Side-chain changes in a nanobody designed against YtxJ

The target was the bacillithiol system redox-active protein YtxJ from Bacteroidota: MDWNYINQLSELEAAIKLSEDKPVLLFKHSTRCSISTGALSRLERKWETETGKKVTPYFLDLIRYRQLSDAIAIQTGVQHESPQLIVLHKGKVLYSASHNGIVYDEIIESLHAA

The starting nanobody, numbered sequentially along its chain, was: ELQLVESGGGLVQAGGSLTVSCAASGDISSVFKMGWSRQAPGKERELVAEIYFDGGTRYADTVKGRFTISRDNAKNTLYLQMNSLKPEDTAMYYCAAIQLVLFSSDADHWGQGTQVTVSG

Co-folded model of the target and the binder:
């Protein structure tokens, strides 16, 4: 996987705007949490090159950039969880899941429903 | 409902300085982005400066190095310090708050504006 990193609010805004054209995946990760590390590993193991053509993946480090997590909750209306994955397209949340509920096949299915 | 009221406009000589203020009726500490726009007679409104709640700023090229946006969350007030003013900076200056980017239709709150006139 080739992650795009979001480190400030202006980059989050840019990602949200790009989601008007192509689905955007926001992955909120905490390095202090084994559930986050596990979710990341499962996602990376299943990720295919063809997936990157359908959705742009963005990575957010919750330990370093807590204000980004607060902004995502406000912008999407999805209550903050960690780890959490949110897929955005055309002003809508296509998929949201947290912890062990983050499942690659469900993410792919959400892109087809778009 | 967030209300915005600008103040501090006036007449100033070219090369001079002026600070405009924007008082908000509520807590601005988590407002995603606030900013200043301006509209001169016969022209479209243009973005001047903006500030995110993480402190990040962006400026129009025409004002970079001369204008500084800031906010005081304790006073719920946004500021624009304008230095080295030019006649081209003459405009009605508007304060704006953008809470939602994703849905955009409900994100914009605007003040009534404050007039800045630069002579000479």
């Amino acid at each position: 996987m080739d992650w795009n990193y979001i480190n400030q609010l202006s980059e989050l805004e840019a990602a949200i705007k790009l989601s008007e054209d192509k689905p955007v995946l926001l992955f909120k990760h905490s390095t202090r949490c084994s559930i986050s590390t596990g979710a990341l590993s499962r996602l990376e193991r299943k990720w295919e090159t063809e997936t990157g053509k359908k959705v742009t993946p963005y990575f957010l480090d919750l330990i370093r950039y807590r204000q980004l997590s607060d902004a995502i909750a406000i912008q999407t209306g999805v209550q903050h969880e960690s780890p959490q994955l949110i897929v955005l397209h055309k002003g809508k949340v296509l998929y949201s899941a947290s912890h062990n509920g983050i499942v690659y096949d469900e993410i792919i299915e959400s892109l087809h429903a778009a | 409902e967030l209300q915005l009221v600008e103040s501090g406009g006036g007449l100033v000589q070219a090369g001079g300085s002026l600070t405009v203020s924007c008082a908000a009726s509520g807590d601005i500490s988590s407002v995603f982005k606030m900013g200043w726009s301006r509209q001169a007679p016969g022209k479209e409104r243009e973005l001047v400066a903006e500030i995110y709640f993480d402190g990040g700023t962006r400026y129009a090229d025409t004002v970079k190095g001369r204008f500084t946006i800031s906010r005081d969350n304790a006073k719920n007030t946004l500021y624009l310090q304008m230095n080295s003013l030019k006649p081209e900076d003459t405009a009605m200056y508007y304060c704006a708050a953008i809470q939602l980017v994703l849905f955009s239709s409900d994100a914009d709150h605007w003040g009534q504006g404050t007039q800045v006139t630069v002579s000479g």

All structures and binding outcomes given here were predicted by a model rather than measured.

The first trial made two changes in the binder's CDR3, L100N and L102S. Leu100 had rested against target Ile74 and Gln75, while Leu102 had lain among target Ile16, Thr76, Leu88 and Gly91, its backbone hydrogen-bonded to Gln75. Computed binding went down. Both new residues only grazed the target, and the backbone bonds from binder positions 99 and 102 were lost, although binder Phe103 settled against target Lys17, Glu20 and Lys90. Lost hydrophobic packing was the likely cause, but the cost could not be divided between the changes.

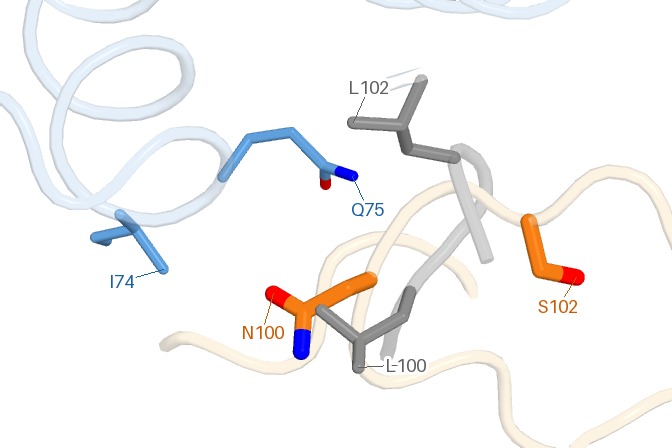
L100N and L102S near target Ile74 and Gln75, with the old binder laid onto the new pose, old side chains in gray, new ones in orange and target residues in blue. The close-ups each come from a single predicted structure, whose polar contacts are dashed; the description keeps to bonds found in a majority of the models.

The second trial, again on the starting design, combined F32Y in CDR1 with L100W. Binder Phe32 had contacted target Leu9, Glu13 and Ala71, and Leu100 had met Ile74 and Gln75. By the model, the variant was far less likely to bind. It could not be placed reliably on the target. Both changes added bulk, and either may have crowded the target's helices.

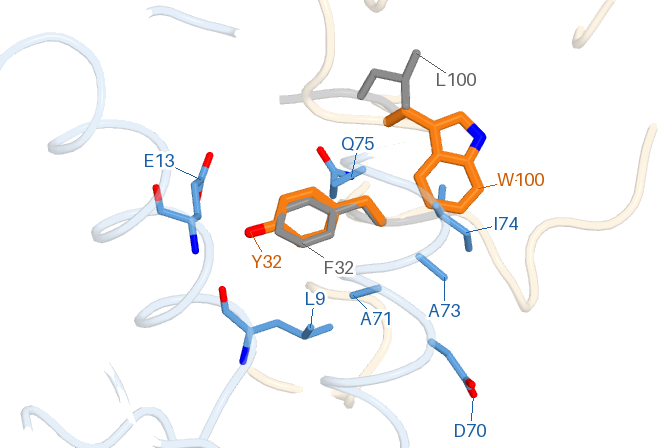
F32Y and L100W laid onto the earlier pose, near target Leu9, Glu13, Ala71, Ile74 and Gln75.

The third trial made the single change K33R in CDR1, where the lysine had formed a salt bridge with target Glu13 while lying near the like charge of target Lys17. The change was predicted to impair binding. Arginine kept the salt bridge, so the contacts did not explain the decline.

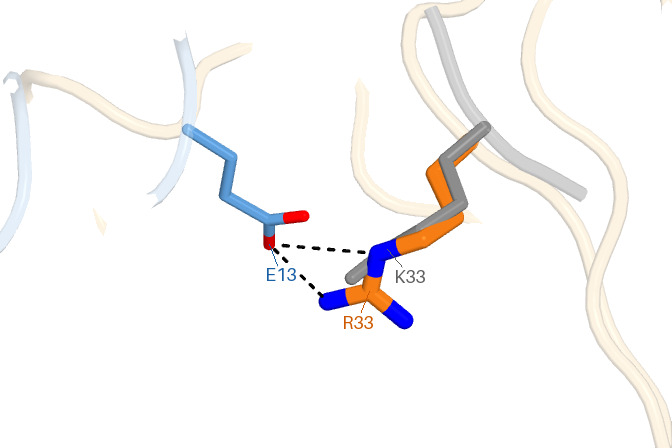
K33R beside target Glu13.

In the fourth trial, Q99T and L100G altered neighbouring CDR3 residues. The backbone of Gln99 had hydrogen-bonded to target Gln75, and Leu100 had leaned on that residue and Ile74. Computed binding went down sharply, and no dependable pose emerged. Glycine loosens a backbone and threonine branches close to it, so either might have disturbed the loop's shape.

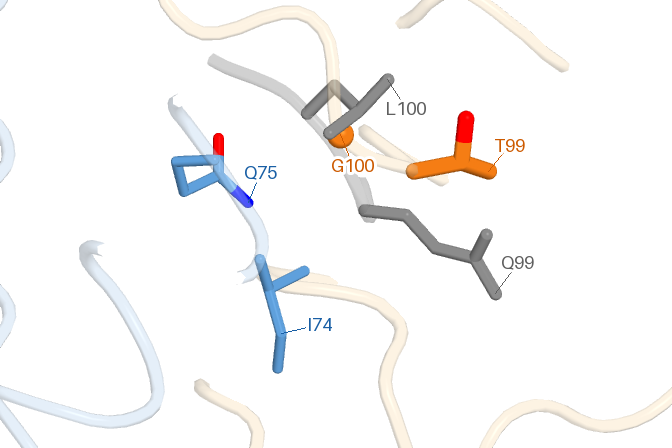
Q99T and L100G near target Ile74 and Gln75.

The fifth trial introduced F53Q and D54N in CDR2. Phe53 had covered target Leu9, Gln67 and Ala71, while Asp54 had touched Leu9 and Gln67 and hydrogen-bonded to the Leu9 backbone. The pair was predicted to impair binding severely, leaving the binder's position uncertain. The loss of a nonpolar ring, of a charged hydrogen-bond acceptor, or of both could have been responsible.

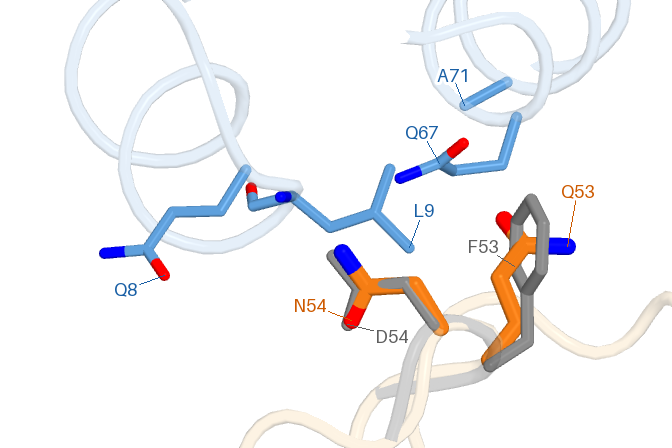
F53Q and D54N laid onto the earlier pose, with target Gln8, Leu9, Gln67 and Ala71.

The sixth trial lengthened a CDR3 side chain with V101L. The valine had fitted among target Glu13, Ile16, Lys17 and Gln75, with a backbone hydrogen bond to Gln75. This variant was less likely to bind, by the model. Leucine kept those interactions except the contact with Lys17, but neighbouring binder Leu102 lost its own backbone bond to Gln75. The longer side chain probably nudged the loop out of position.

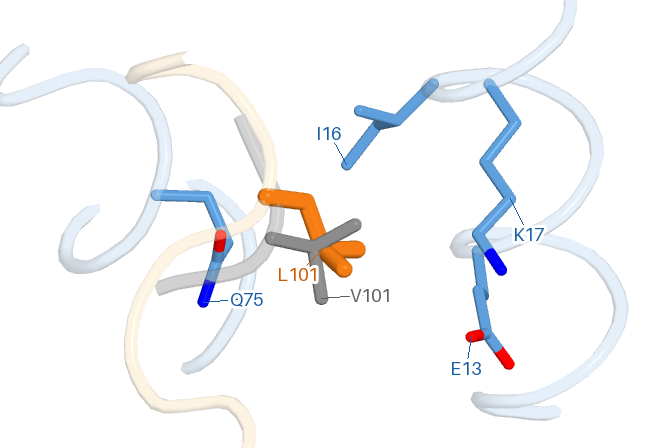
V101L among target Glu13, Ile16, Lys17 and Gln75.

The seventh trial paired D54I with L102T. Binder Asp54 had bonded to the backbone of target Leu9, and binder Leu102 had occupied the patch around target Ile16 and Leu88. Computed binding fell steeply, with no trustworthy structure for the complex. Either change offered a plausible reason, since an isoleucine side chain cannot accept a hydrogen bond and threonine is shorter and more polar than leucine.

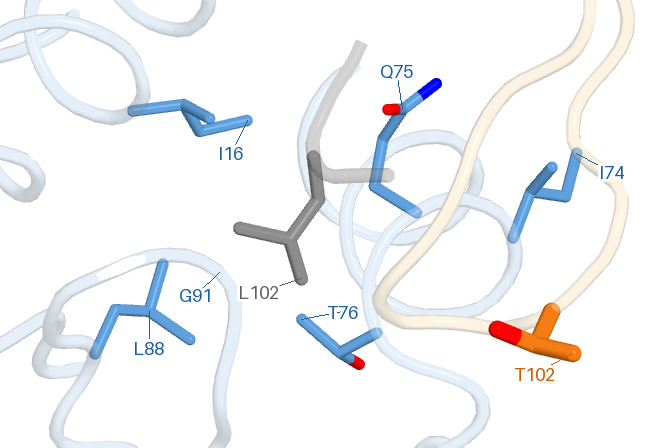
L102T laid onto the earlier pose, near target Ile16, Gln75, Thr76, Leu88 and Gly91.

The eighth trial, still on the starting design, combined L100N with F103G in CDR3. Leu100 had lain against target Ile74 and Gln75, whereas Phe103 had only brushed Gln75 and Gly91. Computed binding went up, and the variant became the best design so far. Asn100 lightly touched target Gln75, as Gly103 did Glu20 and Gly91. Elsewhere, binder Phe32 gained contact with target Gln75, and binder Val101 lost contact with Glu13. Shedding two hydrophobic side chains may have let the loop settle differently. Since L100N had also been in the first trial, L102S became the likelier cause of that earlier decline.

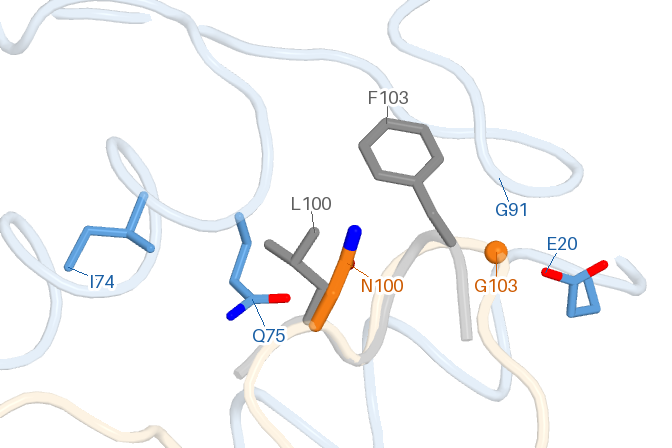
L100N and F103G with target Glu20, Ile74, Gln75 and Gly91.

With those two changes carried forward, the ninth trial added F32Y and L102T. Binder Phe32 had been touching target Leu9, Glu13, Ala71 and Gln75, and binder Leu102 had kept its place by Ile16, Thr76, Leu88 and Gly91. The model rated the variant much less likely to bind and gave it no reliable pose. Each change put a hydroxyl group where a nonpolar side chain had packed, which may have carried a cost in desolvation.

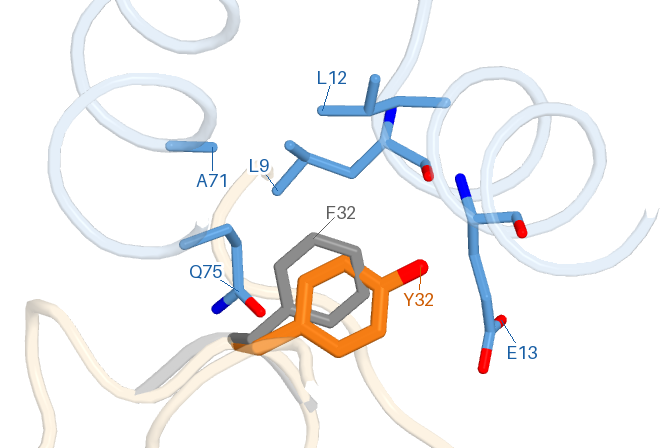
F32Y laid onto the earlier pose, among target Leu9, Leu12, Glu13, Ala71 and Gln75.

The tenth trial made the changes F53Y and Q99T. In the best design so far, Phe53 rested on target Leu9 and Ala71, and the Gln99 backbone bonded to target Gln75. Computed binding stayed about level, and neither change was kept. Tyr53 contacted target Leu9, Gln67 and Ala71 and hydrogen-bonded to the backbones of the latter two, perhaps only replacing bonds to water. Thr99 preserved the bond to Gln75, which suggested that threonine alone had not caused the fourth trial's result.

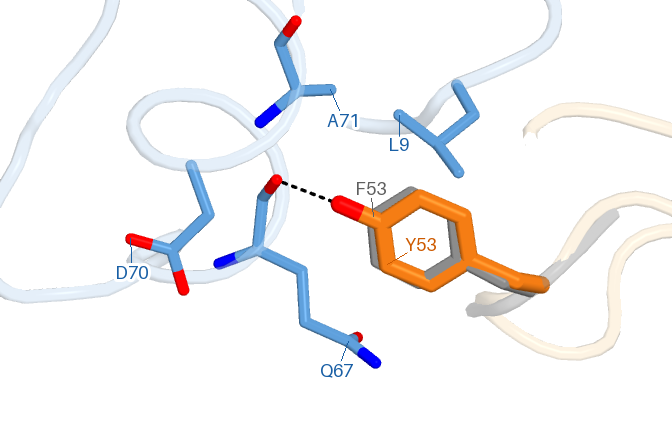
F53Y near target Leu9, Gln67, Asp70 and Ala71.

The eleventh trial tested Y52I in CDR2. The tyrosine had lain across target Leu9, Ser10 and Glu13 and formed a hydrogen bond with Glu13. This change was predicted to impair binding greatly, and the binder could no longer be positioned with confidence. Isoleucine is hydrophobic but lacks both the flat ring and the hydroxyl, one or both of which this helix apparently needed.

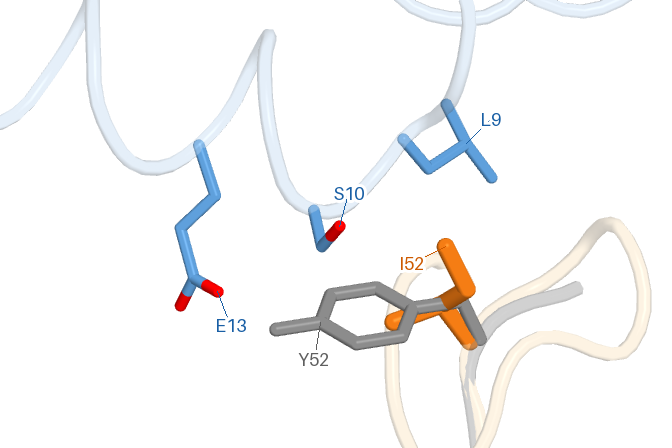
Y52I laid onto the earlier pose, beside target Leu9, Ser10 and Glu13.

In the twelfth trial, D54P replaced the binder aspartate that touched target Leu9 and bonded to its backbone. Computed binding went down by a wide margin, and the modelled pose was unreliable. Proline's side chain cannot accept a hydrogen bond, and its ring restricts the backbone, so it may have both removed an anchor and distorted CDR2.

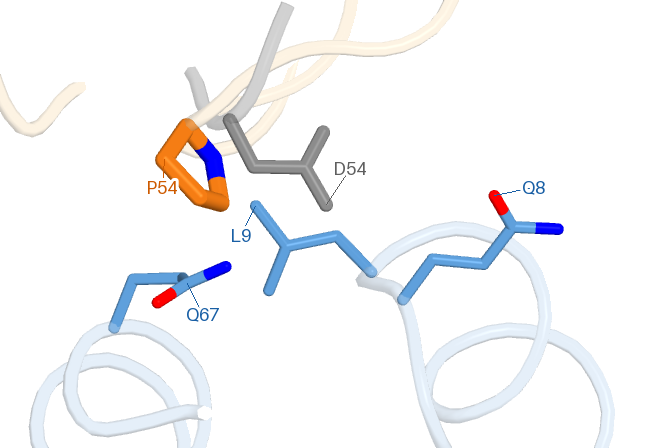
D54P laid onto the earlier pose, near target Gln8, Leu9 and Gln67.

The thirteenth trial, F53M, exchanged the binder ring that sat on target Leu9 and Ala71 for a flexible nonpolar chain. By the model, this variant was more likely to bind, and it became the best design so far. Methionine touched the same two residues, so the contacts alone did not account for the gain. A slimmer side chain may simply have fitted more easily.

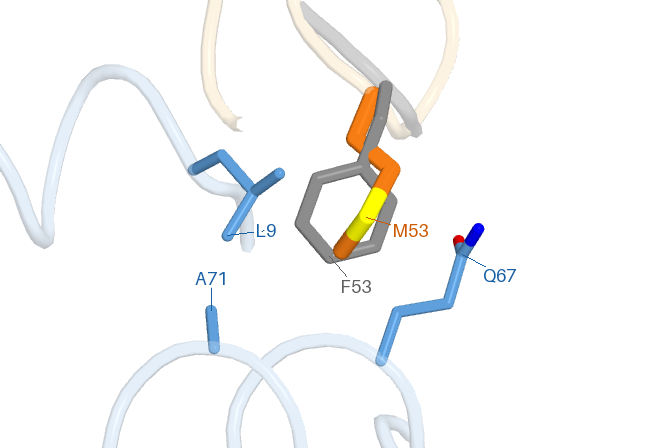
F53M with target Leu9, Gln67 and Ala71.

The fourteenth trial applied S30K in CDR1 and M53A to that design. Ser30 had made only glancing contact with target Ile74, while Met53 had lain on Leu9 and Ala71. The pair was predicted to improve binding, and both changes were carried forward. Lys30 packed against target Ile74, presumably through the nonpolar part of its chain. Ala53 gave up the methionine's contacts, but its backbone hydrogen-bonded to target Gln67. Longer reach from CDR1, a closer approach by CDR2, or both could have produced the gain.

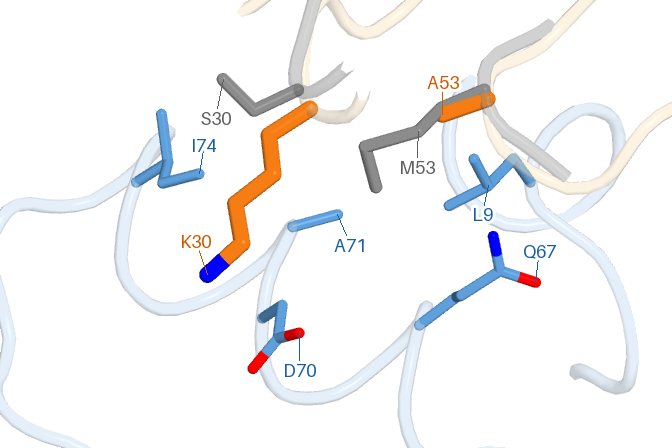
S30K and M53A near target Leu9, Gln67, Ala71 and Ile74.

The fifteenth trial combined Y52R with D54I. Binder Tyr52 and Asp54 had both touched target Leu9, hydrogen-bonding to Glu13 and the Leu9 backbone respectively. Computed binding dropped far below that of the best design so far, and no credible pose was found. Arginine could in principle have paired with target Glu13, but any such attraction seemed unable to make up for what the two changes removed.

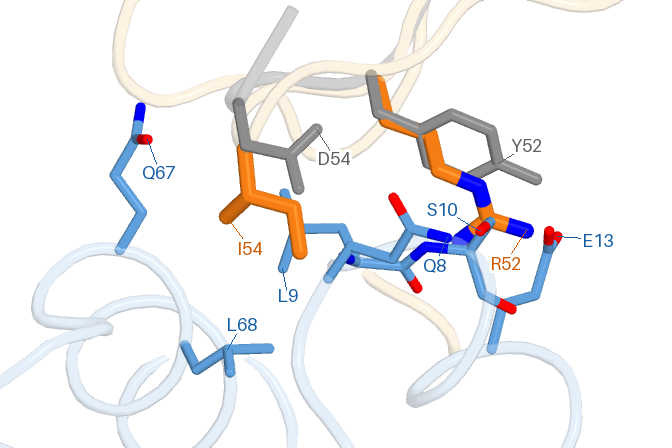
Y52R and D54I laid onto the earlier pose, with target Leu9, Ser10, Glu13 and Gln67.

The sixteenth trial introduced D54S and L102I. Binder Asp54 had held the backbone of target Leu9, and binder Leu102 had nestled among Ile16, Thr76, Leu88 and Gly91. The variant was far less likely to bind, by the model, and its placement was uncertain. Serine may have been too short or too weak an acceptor, and isoleucine may have branched in the wrong place for the patch, but the trial did not separate these possibilities.

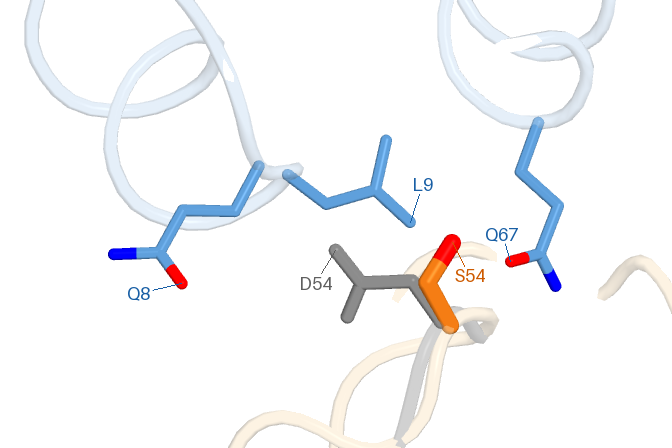
D54S laid onto the earlier pose, beside target Gln8, Leu9 and Gln67.

In the seventeenth trial, Y52N put a small amide in place of the binder tyrosine that spanned target Leu9, Ser10 and Glu13. A large fall in computed binding followed, with no dependable pose. As neither polar asparagine nor nonpolar isoleucine had substituted for it, tyrosine probably mattered for its combination of broad surface and a hydrogen-bond donor that reached Glu13.

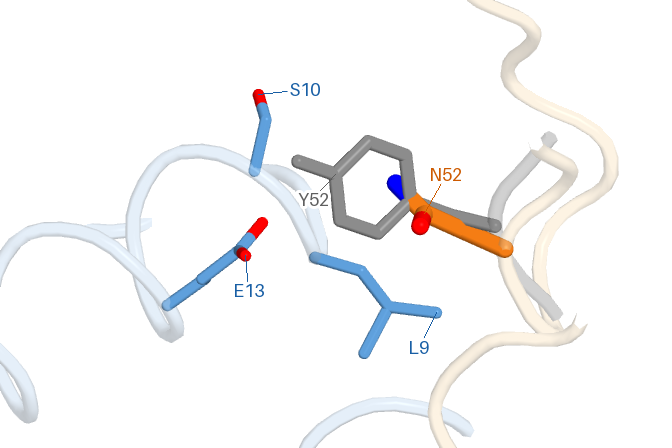
Y52N near target Leu9, Ser10 and Glu13.

The eighteenth trial made the CDR3 changes N100R and G103S. Asn100 had been in light contact with target Gln75, and Gly103 with Glu20 and Gly91. Together the changes were predicted to impair binding. Arg100 only skimmed target Ile74 and Gln75, and Ser103 made no consistent contact. Between them, binder Leu102 lost its backbone bond to target Gln75 and its contact with Leu88, suggesting that these flanking positions acted through the shape of the loop.

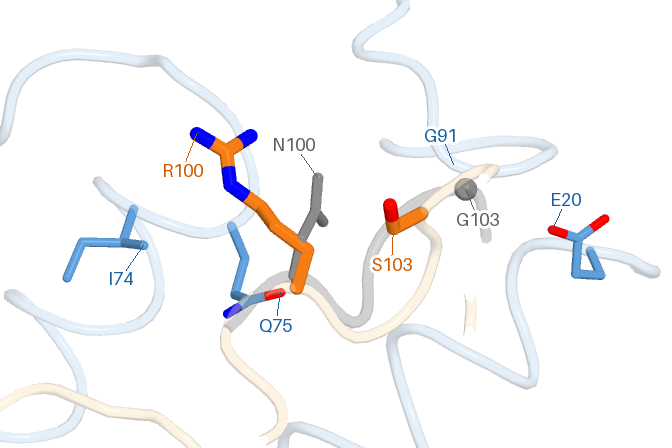
N100R and G103S with target Glu20, Ile74, Gln75 and Gly91.

The best design overall came from the fourteenth trial and differed from the start by S30K, F53A, L100N and F103G. By the model, it was far more likely to bind than the starting nanobody, and its interface was predicted with confidence. Its sequence was: ELQLVESGGGLVQAGGSLTVSCAASGDISKVFKMGWSRQAPGKERELVAEIYADGGTRYADTVKGRFTISRDNAKNTLYLQMNSLKPEDTAMYYCAAIQNVLGSSDADHWGQGTQVTVSG

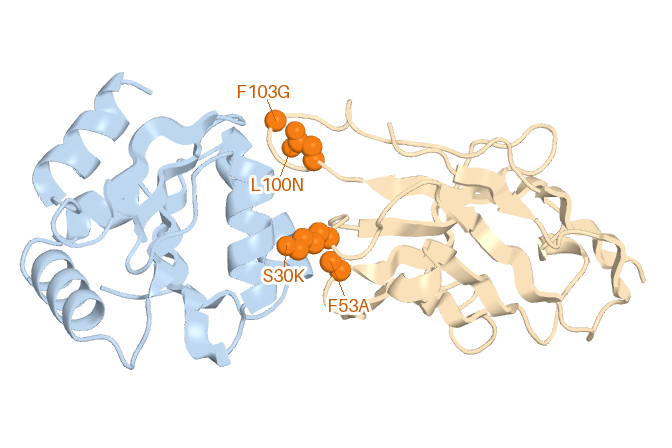
The whole final complex, with the target in pale blue, the binder in pale orange and the side chains that differ from the start as orange spheres.

Taken together, the predictions favored a binder that held the target around Leu9 and Glu13 with CDR1 and CDR2. This meant a phenylalanine at binder position 32 for packing, a lysine at 33 for the salt bridge, a tyrosine at 52 to bond with Glu13 and an aspartate at 54 to bond with the Leu9 backbone. In CDR3 they favored a compact valine at 101 and a leucine at 102 against target Ile16, with the leucine also reaching Leu88, and the backbone at 99, 101 and 102 bonded to target Gln75.

Around these anchors, the predictions favored methionine over phenylalanine at binder position 53, and alanine further still when accompanied by a lysine at 30 reaching target Ile74. They also favored asparagine at 100 together with glycine at 103. They went against every variant that replaced binder Phe32, Tyr52, Asp54 or Leu102, although Phe32 and Leu102 were never changed alone. They likewise disfavored the conservative enlargements K33R and V101L, and CDR3 changes that broke a backbone bond to target Gln75.